Edits to a minibinder against an AraC effector-binding domain-containing protein

The target is a bacterial AraC effector-binding domain-containing protein, or possibly one domain of it.

Target sequence: MEFKVEKLPRYRFAYVRQVGPYGPGNIQAMERMKRWGAERNLLNHSAILLGIPWDNPETTPPQNCRYDACLVISQDETLDDDTVHIGEISGGDYLVCTIKHTAQAMQQAWAELMPTLQAKGYQIDDRPILERYTGEMLLKEFCEICVPITSLN

Starting binder: MSAAVIEQGKKNLEYMYEQALKTKDPKKRKRMLDDYKVLSEMFKKLVKSGSKVSPAPLPVFRDDGEFFFGFIFFPEKR

Predicted starting complex, target first:
Amino acid sequence: MEFKVEKLPRYRFAYVRQVGPYGPGNIQAMERMKRWGAERNLLNHSAILLGIPWDNPETTPPQNCRYDACLVISQDETLDDDTVHIGEISGGDYLVCTIKHTAQAMQQAWAELMPTLQAKGYQIDDRPILERYTGEMLLKEFCEICVPITSLN
Amino acid sequence: MSAAVIEQGKKNLEYMYEQALKTKDPKKRKRMLDDYKVLSEMFKKLVKSGSKVSPAPLPVFRDDGEFFFGFIFFPEKR
Repeated sequence: MEFKVEKLPRYRFAYVRQVGPYGPGNIQAMERMKRWGAERNLLNHSAILLGIPWDNPETTPPQNCRYDACLVISQDETLDDDTVHIGEISGGDYLVCTIKHTAQAMQQAWAELMPTLQAKGYQIDDRPILERYTGEMLLKEFCEICVPITSLN
Repeated sequence: MSAAVIEQGKKNLEYMYEQALKTKDPKKRKRMLDDYKVLSEMFKKLVKSGSKVSPAPLPVFRDDGEFFFGFIFFPEKR
């Protein structure tokens, strides 16, 4: 399994927010974002989708957890649709793991994550973990898990 | 894990199982049930160990309509 340190750019995006327990509603939010993008011819080969779970379910009641299903858009894109919003994230340093869309790949990534962070001298930063997809990755049934990192000083 | 996270994890696994049983294509159903088994075992181990979790689960959605819930669990900070 391959882990890479990557400095992610600032992302500006259109998004649909699910508020509630992390689960089936997150899937529905992402499907709605994909449909919104497809209707506008924005789901091409190089399109970037993000899944952003903002809240830690150990410290935030399930009904208040926020998940944003995001489609990255250009700096100048303007939205006239009240059902989606514009947002951004600043980017920064992430440990990026490319996985196949299977439970086995996810389990393996989790098992290797903490040893990898320790070996590289990083710790998880207080920013959300990102689920990242390109249009190509969706076709190949791969995704990227982007774990925010900072140095152990 | 907190009681709230454990309860939600159980509900998400139950949802996966129910979706698998509703899936008519035998190949898709098998893949969904295989994913369900892997995630169920992972979840049981994490509950038994008392591990805390960071923001998860991450929904993983395949283009052919299959889906499963991935759990991303981080060890407690020391």

All structures and outcomes here are computed predictions, with no laboratory measurement behind them.

Problem. The first mutant puts phenylalanine in place of the binder's Leu39 (second helix), alanine in place of Pro57 and valine in place of Leu58 (first strand), and arginine in place of Phe61 (loop). The originals touch target Ala103, Tyr22, Pro53/Glu131 and Ile27, respectively. Is predicted binding gained or reduced?

Solution. Reduced. Binder Arg61 pairs with target Glu31 and Phe39 reaches target Met106, but the old packing of positions 57, 58 and 61 fades. Lost nonpolar contact may outweigh the salt bridge, though no edit is isolated.

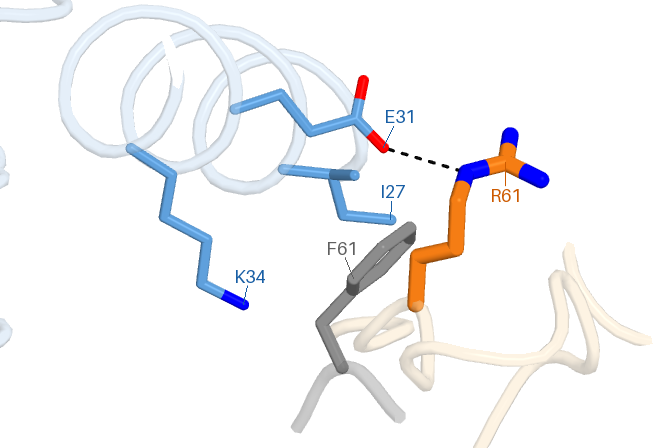
Arginine in place of Phe61 near target Ile27, Glu31 and Lys34, with the old side chain gray, the new orange and target residues blue. Each close-up shows one of several predicted models, with close polar atoms joined by dashes; a bond that most other predictions lack is treated as absent in the text.

Problem. Binder Val60, in the first strand, rests against target His101. True or false: with phenylalanine in place of Val60, predicted binding falls below that of the current lead, still the starting design.

Solution. False; it is about the same. The ring reaches target Met106, Glu131, Cys143 and Ile145, yet brings no clear gain, so the edit is not kept.

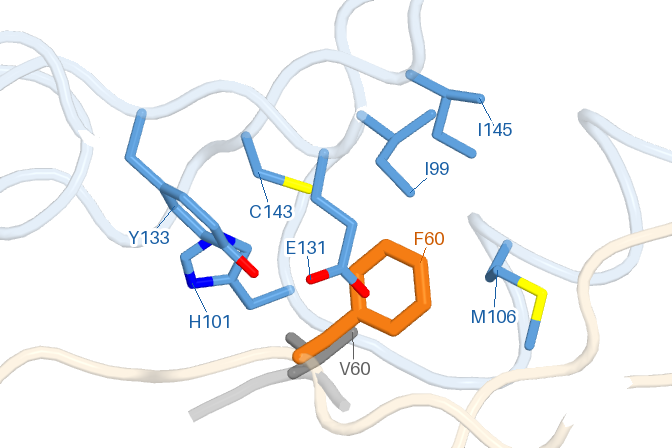
Phenylalanine in place of Val60, with target His101, Met106, Glu131, Cys143 and Ile145.

Problem. Binder Ser54, in the first strand, grazes target Asn56 and Pro57. Is the target predicted to be bound less tightly with threonine in place of Ser54?

Solution. No, about equally tightly. Threonine, another small hydroxyl residue, only brushes target Asn56 and Glu58. The current lead stays.

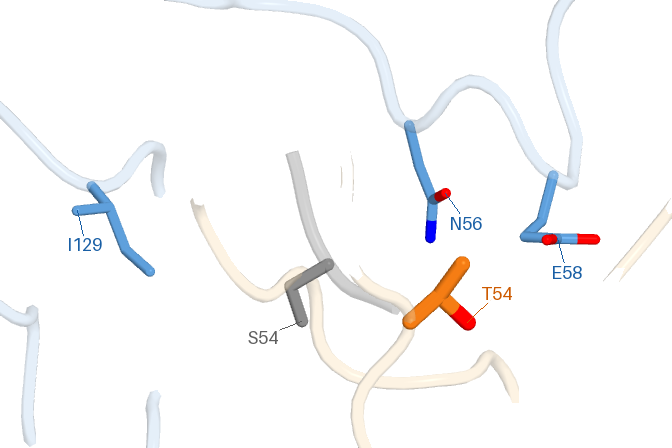
Threonine in place of Ser54, with target Asn56, Glu58 and Ile129.

Problem. This mutant has glutamate in place of binder Gln19 (first helix), methionine in place of Leu39, leucine in place of Pro57 and phenylalanine in place of Val60. Gln19 has no steady contact; the others touch target Ala103, Tyr22 and His101, respectively. Does predicted binding get worse or better?

Solution. Better, and all four edits enter the current lead. Binder Phe60 adds target Met106, Glu131 and Cys143, while the other three gain no contacts. Since Phe60 alone was neutral, the benefit presumably needs at least one companion edit.

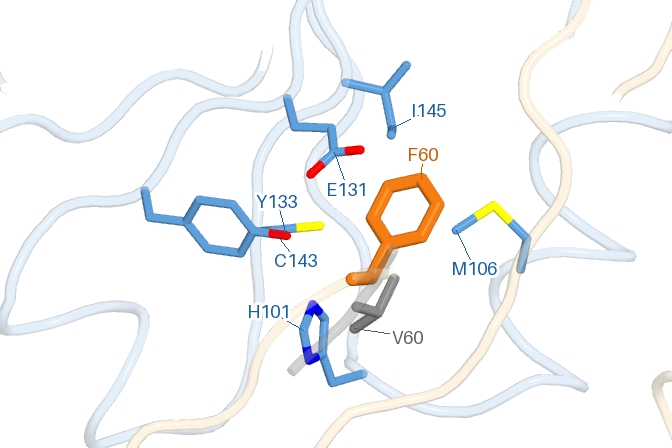
Phenylalanine in place of Val60, with target His101, Met106, Glu131 and Cys143.

Problem. Binder Asp35, in the second helix, touches target Ala103 and hydrogen-bonds to its backbone. Is predicted binding gained or reduced with asparagine in place of Asp35?

Solution. Gained, so the current lead takes Asn35. Both contacts persist, binder Phe60 gains a backbone hydrogen bond to target His101, and binder Arg62 pairs with target Glu141. A neutral amide may be easier to bury here than a charge.

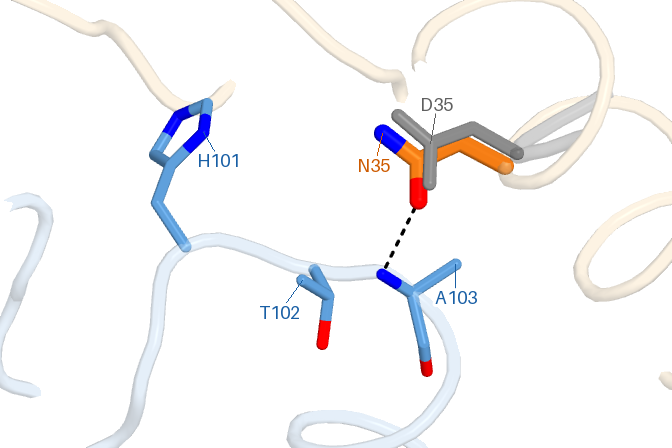
Asparagine in place of Asp35, with target His101, Thr102 and Ala103.

Problem. Binder Glu18, in the first helix, has no steady target contact. True or false: aspartate in place of Glu18 is predicted to bind less well than the current lead.

Solution. False; it binds about as well in the model. Aspartate keeps the charge and likewise makes no lasting contact. It is not retained.

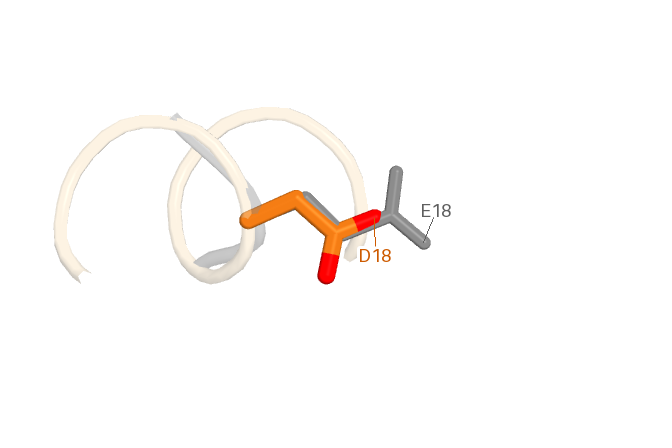
Aspartate in place of Glu18, with no target residue close enough to draw.

Problem. Binder Glu66, in the loop between the strands, just brushes target His101. Is the target predicted to be bound less tightly with lysine in place of Glu66?

Solution. Yes, far less tightly. Lysine finds no steady partner, and binder Phe60 loses its backbone hydrogen bond to target His101. Reversing the charge may unsettle the loop.

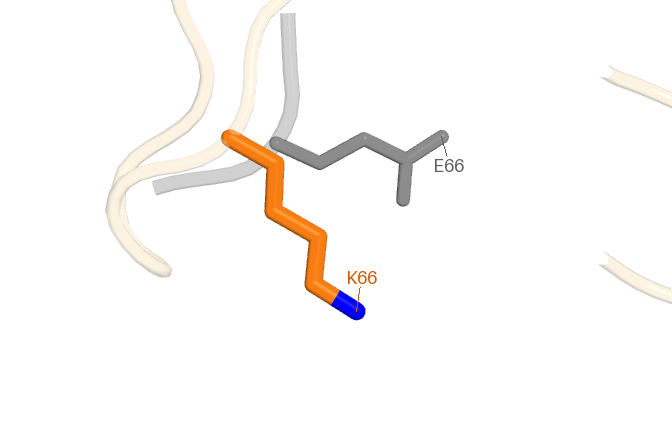
Lysine in place of Glu66, with no target residue near enough to show.

Problem. This mutant has valine in place of binder Phe60, tyrosine in place of Arg62, leucine in place of Phe71 and histidine in place of Phe73. Phe60 lies against target Met106, Glu131 and Ile145, and loop residue Arg62 pairs with target Glu141. The other two, in the second strand, contact target Trp110. Does predicted binding get worse or better?

Solution. Worse. Contact with target Trp110 survives, but binder Val60 retains only target Met106, and Tyr62 cannot form the salt bridge. Either loss could contribute.

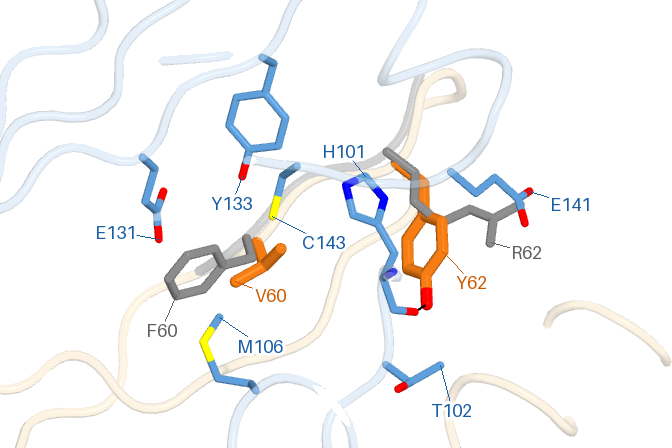
Tyrosine in place of Arg62 and valine in place of Phe60, with target His101, Met106, Glu131 and Glu141.

Problem. The backbone of binder Phe71 hydrogen-bonds to target Trp110. Is predicted binding gained or reduced with tryptophan in place of Phe71?

Solution. Greatly reduced. That bond remains, but binder Phe74 loses target Tyr22. The bulkier ring may disturb the strand, though the contacts do not explain so large a drop.

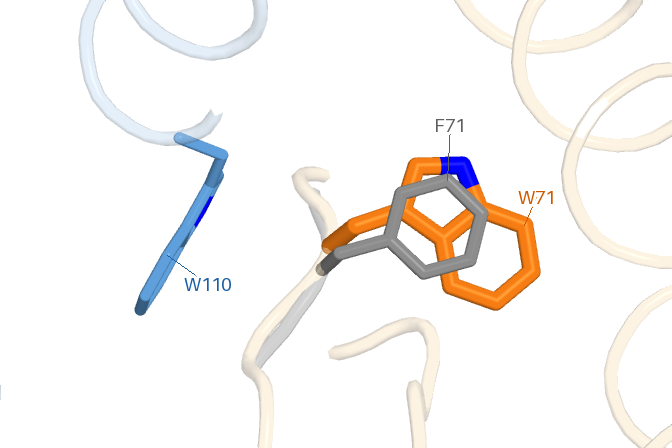
Tryptophan in place of Phe71, with target Trp110.

Problem. Binder Ser2, near the amino terminus, makes a backbone hydrogen bond to target Glu58. True or false: threonine in place of Ser2 is predicted to bind less well than the current lead.

Solution. True, far less well. Threonine touches target Glu58 without the hydrogen bond, perhaps because its branched side chain alters the local backbone geometry.

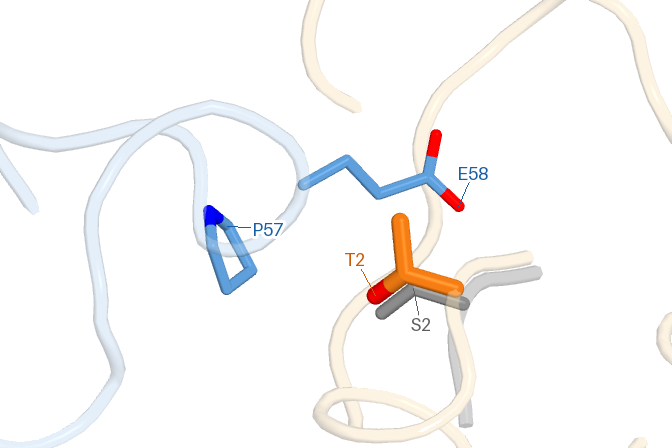
Threonine in place of Ser2, with target Pro57 and Glu58.

Problem. This mutant has leucine in place of binder Asn12 (first helix), alanine in place of Val38 (second helix), valine in place of Pro59 (first strand) and alanine in place of Arg62. Asn12 hydrogen-bonds to the backbone of target Tyr22; the others contact target Ala103, Asn26/Ile27 and His101/Glu141, respectively. Is the target predicted to be bound less tightly?

Solution. Yes, far less tightly. Binder Leu12 cannot make that hydrogen bond, Val59 only skims the target, and Ala62 has no steady contact. The cost is probably shared.

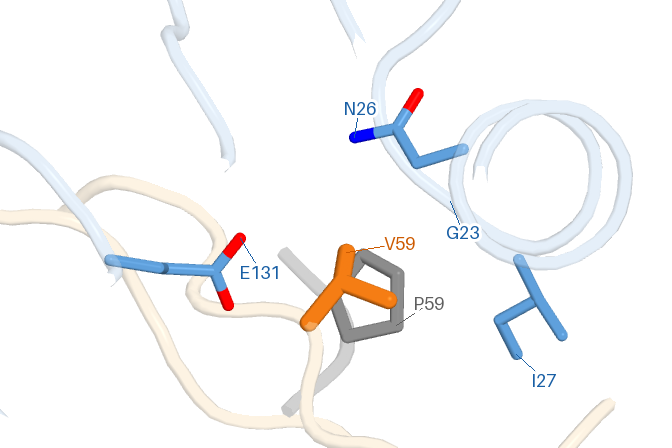
Valine in place of Pro59, with target Gly23, Asn26, Ile27 and Glu131.

Problem. Binder Phe71 still makes its backbone bond to target Trp110. Does predicted binding get worse or better with glutamate in place of Phe71?

Solution. Much worse. The binder shifts, the bond disappears, and glutamate lies against target Met106, an unpromising neighbor for a charge. Together with the tryptophan result, this suggests that both size and nonpolar character matter here.

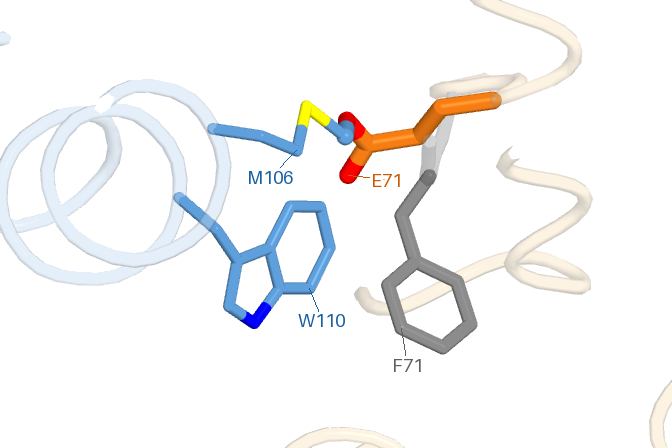
Glutamate in place of Phe71, with target Met106 and Trp110.

Problem. This mutant has valine in place of binder Ala4 (first helix), methionine in place of Leu57, phenylalanine in place of Leu58 and arginine in place of Phe68 (loop). Ala4 and Leu57 graze target Pro62 and Tyr22, respectively. Leu58 meets target Tyr22, Pro53 and Tyr67, while Phe68 covers target His101, Thr102, Ala103 and Met106. Is predicted binding gained or reduced?

Solution. Greatly reduced. Binder Val4 packs closer, Met57 remains peripheral, and Phe58 trades target Pro53 for Asn26. Binder Arg68 hydrogen-bonds to target His101 but abandons the rest of that patch, a plausible but unisolated cause.

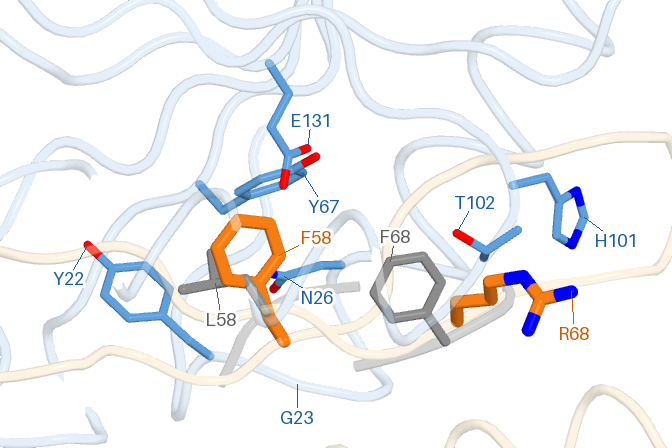
Phenylalanine in place of Leu58 and arginine in place of Phe68, with target Tyr22, Asn26, Tyr67, His101 and Thr102.

Problem. This mutant has phenylalanine in place of binder Tyr15 (first helix), threonine in place of Ser54 and tyrosine in place of Phe61. The originals touch target Pro24, Glu58 and Ile27/Met30/Tyr133, respectively. True or false: it is predicted to bind less well than the current lead.

Solution. False; predicted binding improves, and all three edits are kept. Binder Phe15 stays on target Pro24, Thr54 adds target Pro57, and Tyr61 extends to target Glu31, Lys34 and Leu138. A hydroxyl-tipped ring may suit that partly charged patch, but the credit cannot be divided.

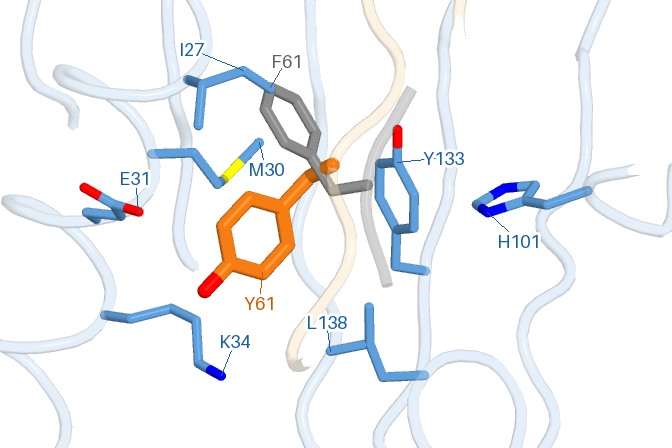
Tyrosine in place of Phe61, with target Ile27, Met30, Glu31, Lys34, Tyr133 and Leu138.

Problem. Binder Phe15 lies on target Pro24. Is the target predicted to be bound less tightly with methionine in place of Phe15?

Solution. Yes, far less tightly. Methionine still touches the proline, but a flat aromatic ring probably fits against it better than a flexible chain.

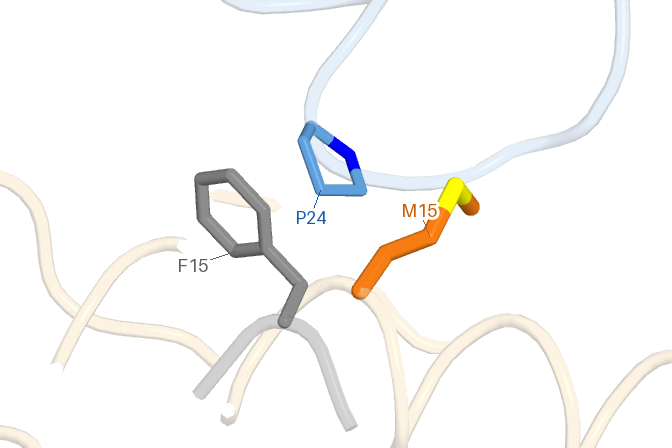
Methionine in place of Phe15, with target Pro24.

Problem. Binder Thr54 touches target Pro57 and Glu58. Does predicted binding get worse or better with asparagine in place of Thr54?

Solution. Much worse. Asparagine loses target Pro57, and binder Tyr61 loses target Met30 and its packing against Tyr133. Since serine and threonine both serve here, the amide may fit poorly and displace the strand.

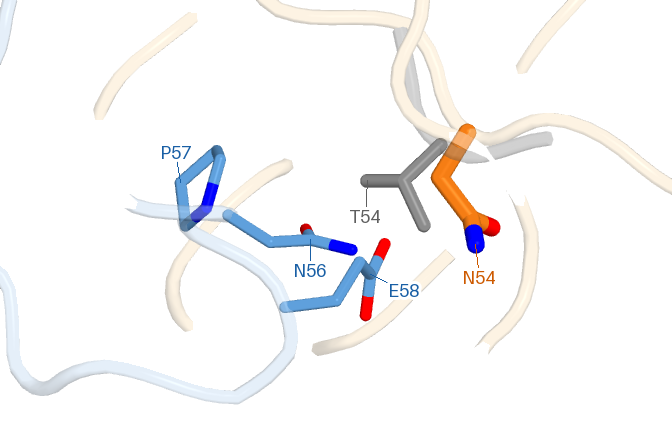
Asparagine in place of Thr54, with target Asn56, Pro57 and Glu58.

The best design carries Phe15, Glu19, Asn35, Met39, Thr54, Leu57, Phe60 and Tyr61. It has a confidently modelled interface and is predicted to bind far better than the starting binder.

Final sequence: MSAAVIEQGKKNLEFMYEEALKTKDPKKRKRMLDNYKVMSEMFKKLVKSGSKVTPALLPFYRDDGEFFFGFIFFPEKR

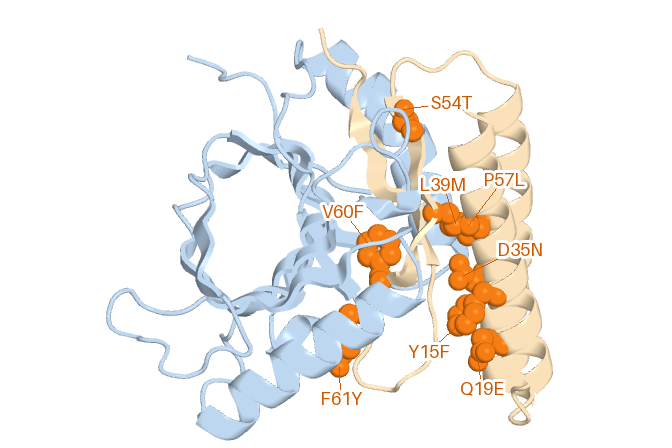
The final complex, with the target pale blue, the binder pale orange and side chains that differ from the start as orange spheres.

The predictions favor aromatic binder residues along the interface: position 15 on target Pro24, and phenylalanine at 71, in the strand beside target Trp110. With less direct evidence, they favor Phe60 against target Met106 and Ile145, Tyr61 across target Ile27 to Lys34, and Phe68 over target His101 and Thr102.

Among the binder's polar positions, they favor serine at 2 and serine or threonine at 54, both near target Glu58, along with asparagine over aspartate at 35. Binder Asn12, bonded to target Tyr22, and Arg62, paired with target Glu141, also look worth keeping, although they change only in groups. The single edits to avoid are threonine at 2, methionine at 15, asparagine at 54, lysine at 66, and tryptophan or glutamate at 71.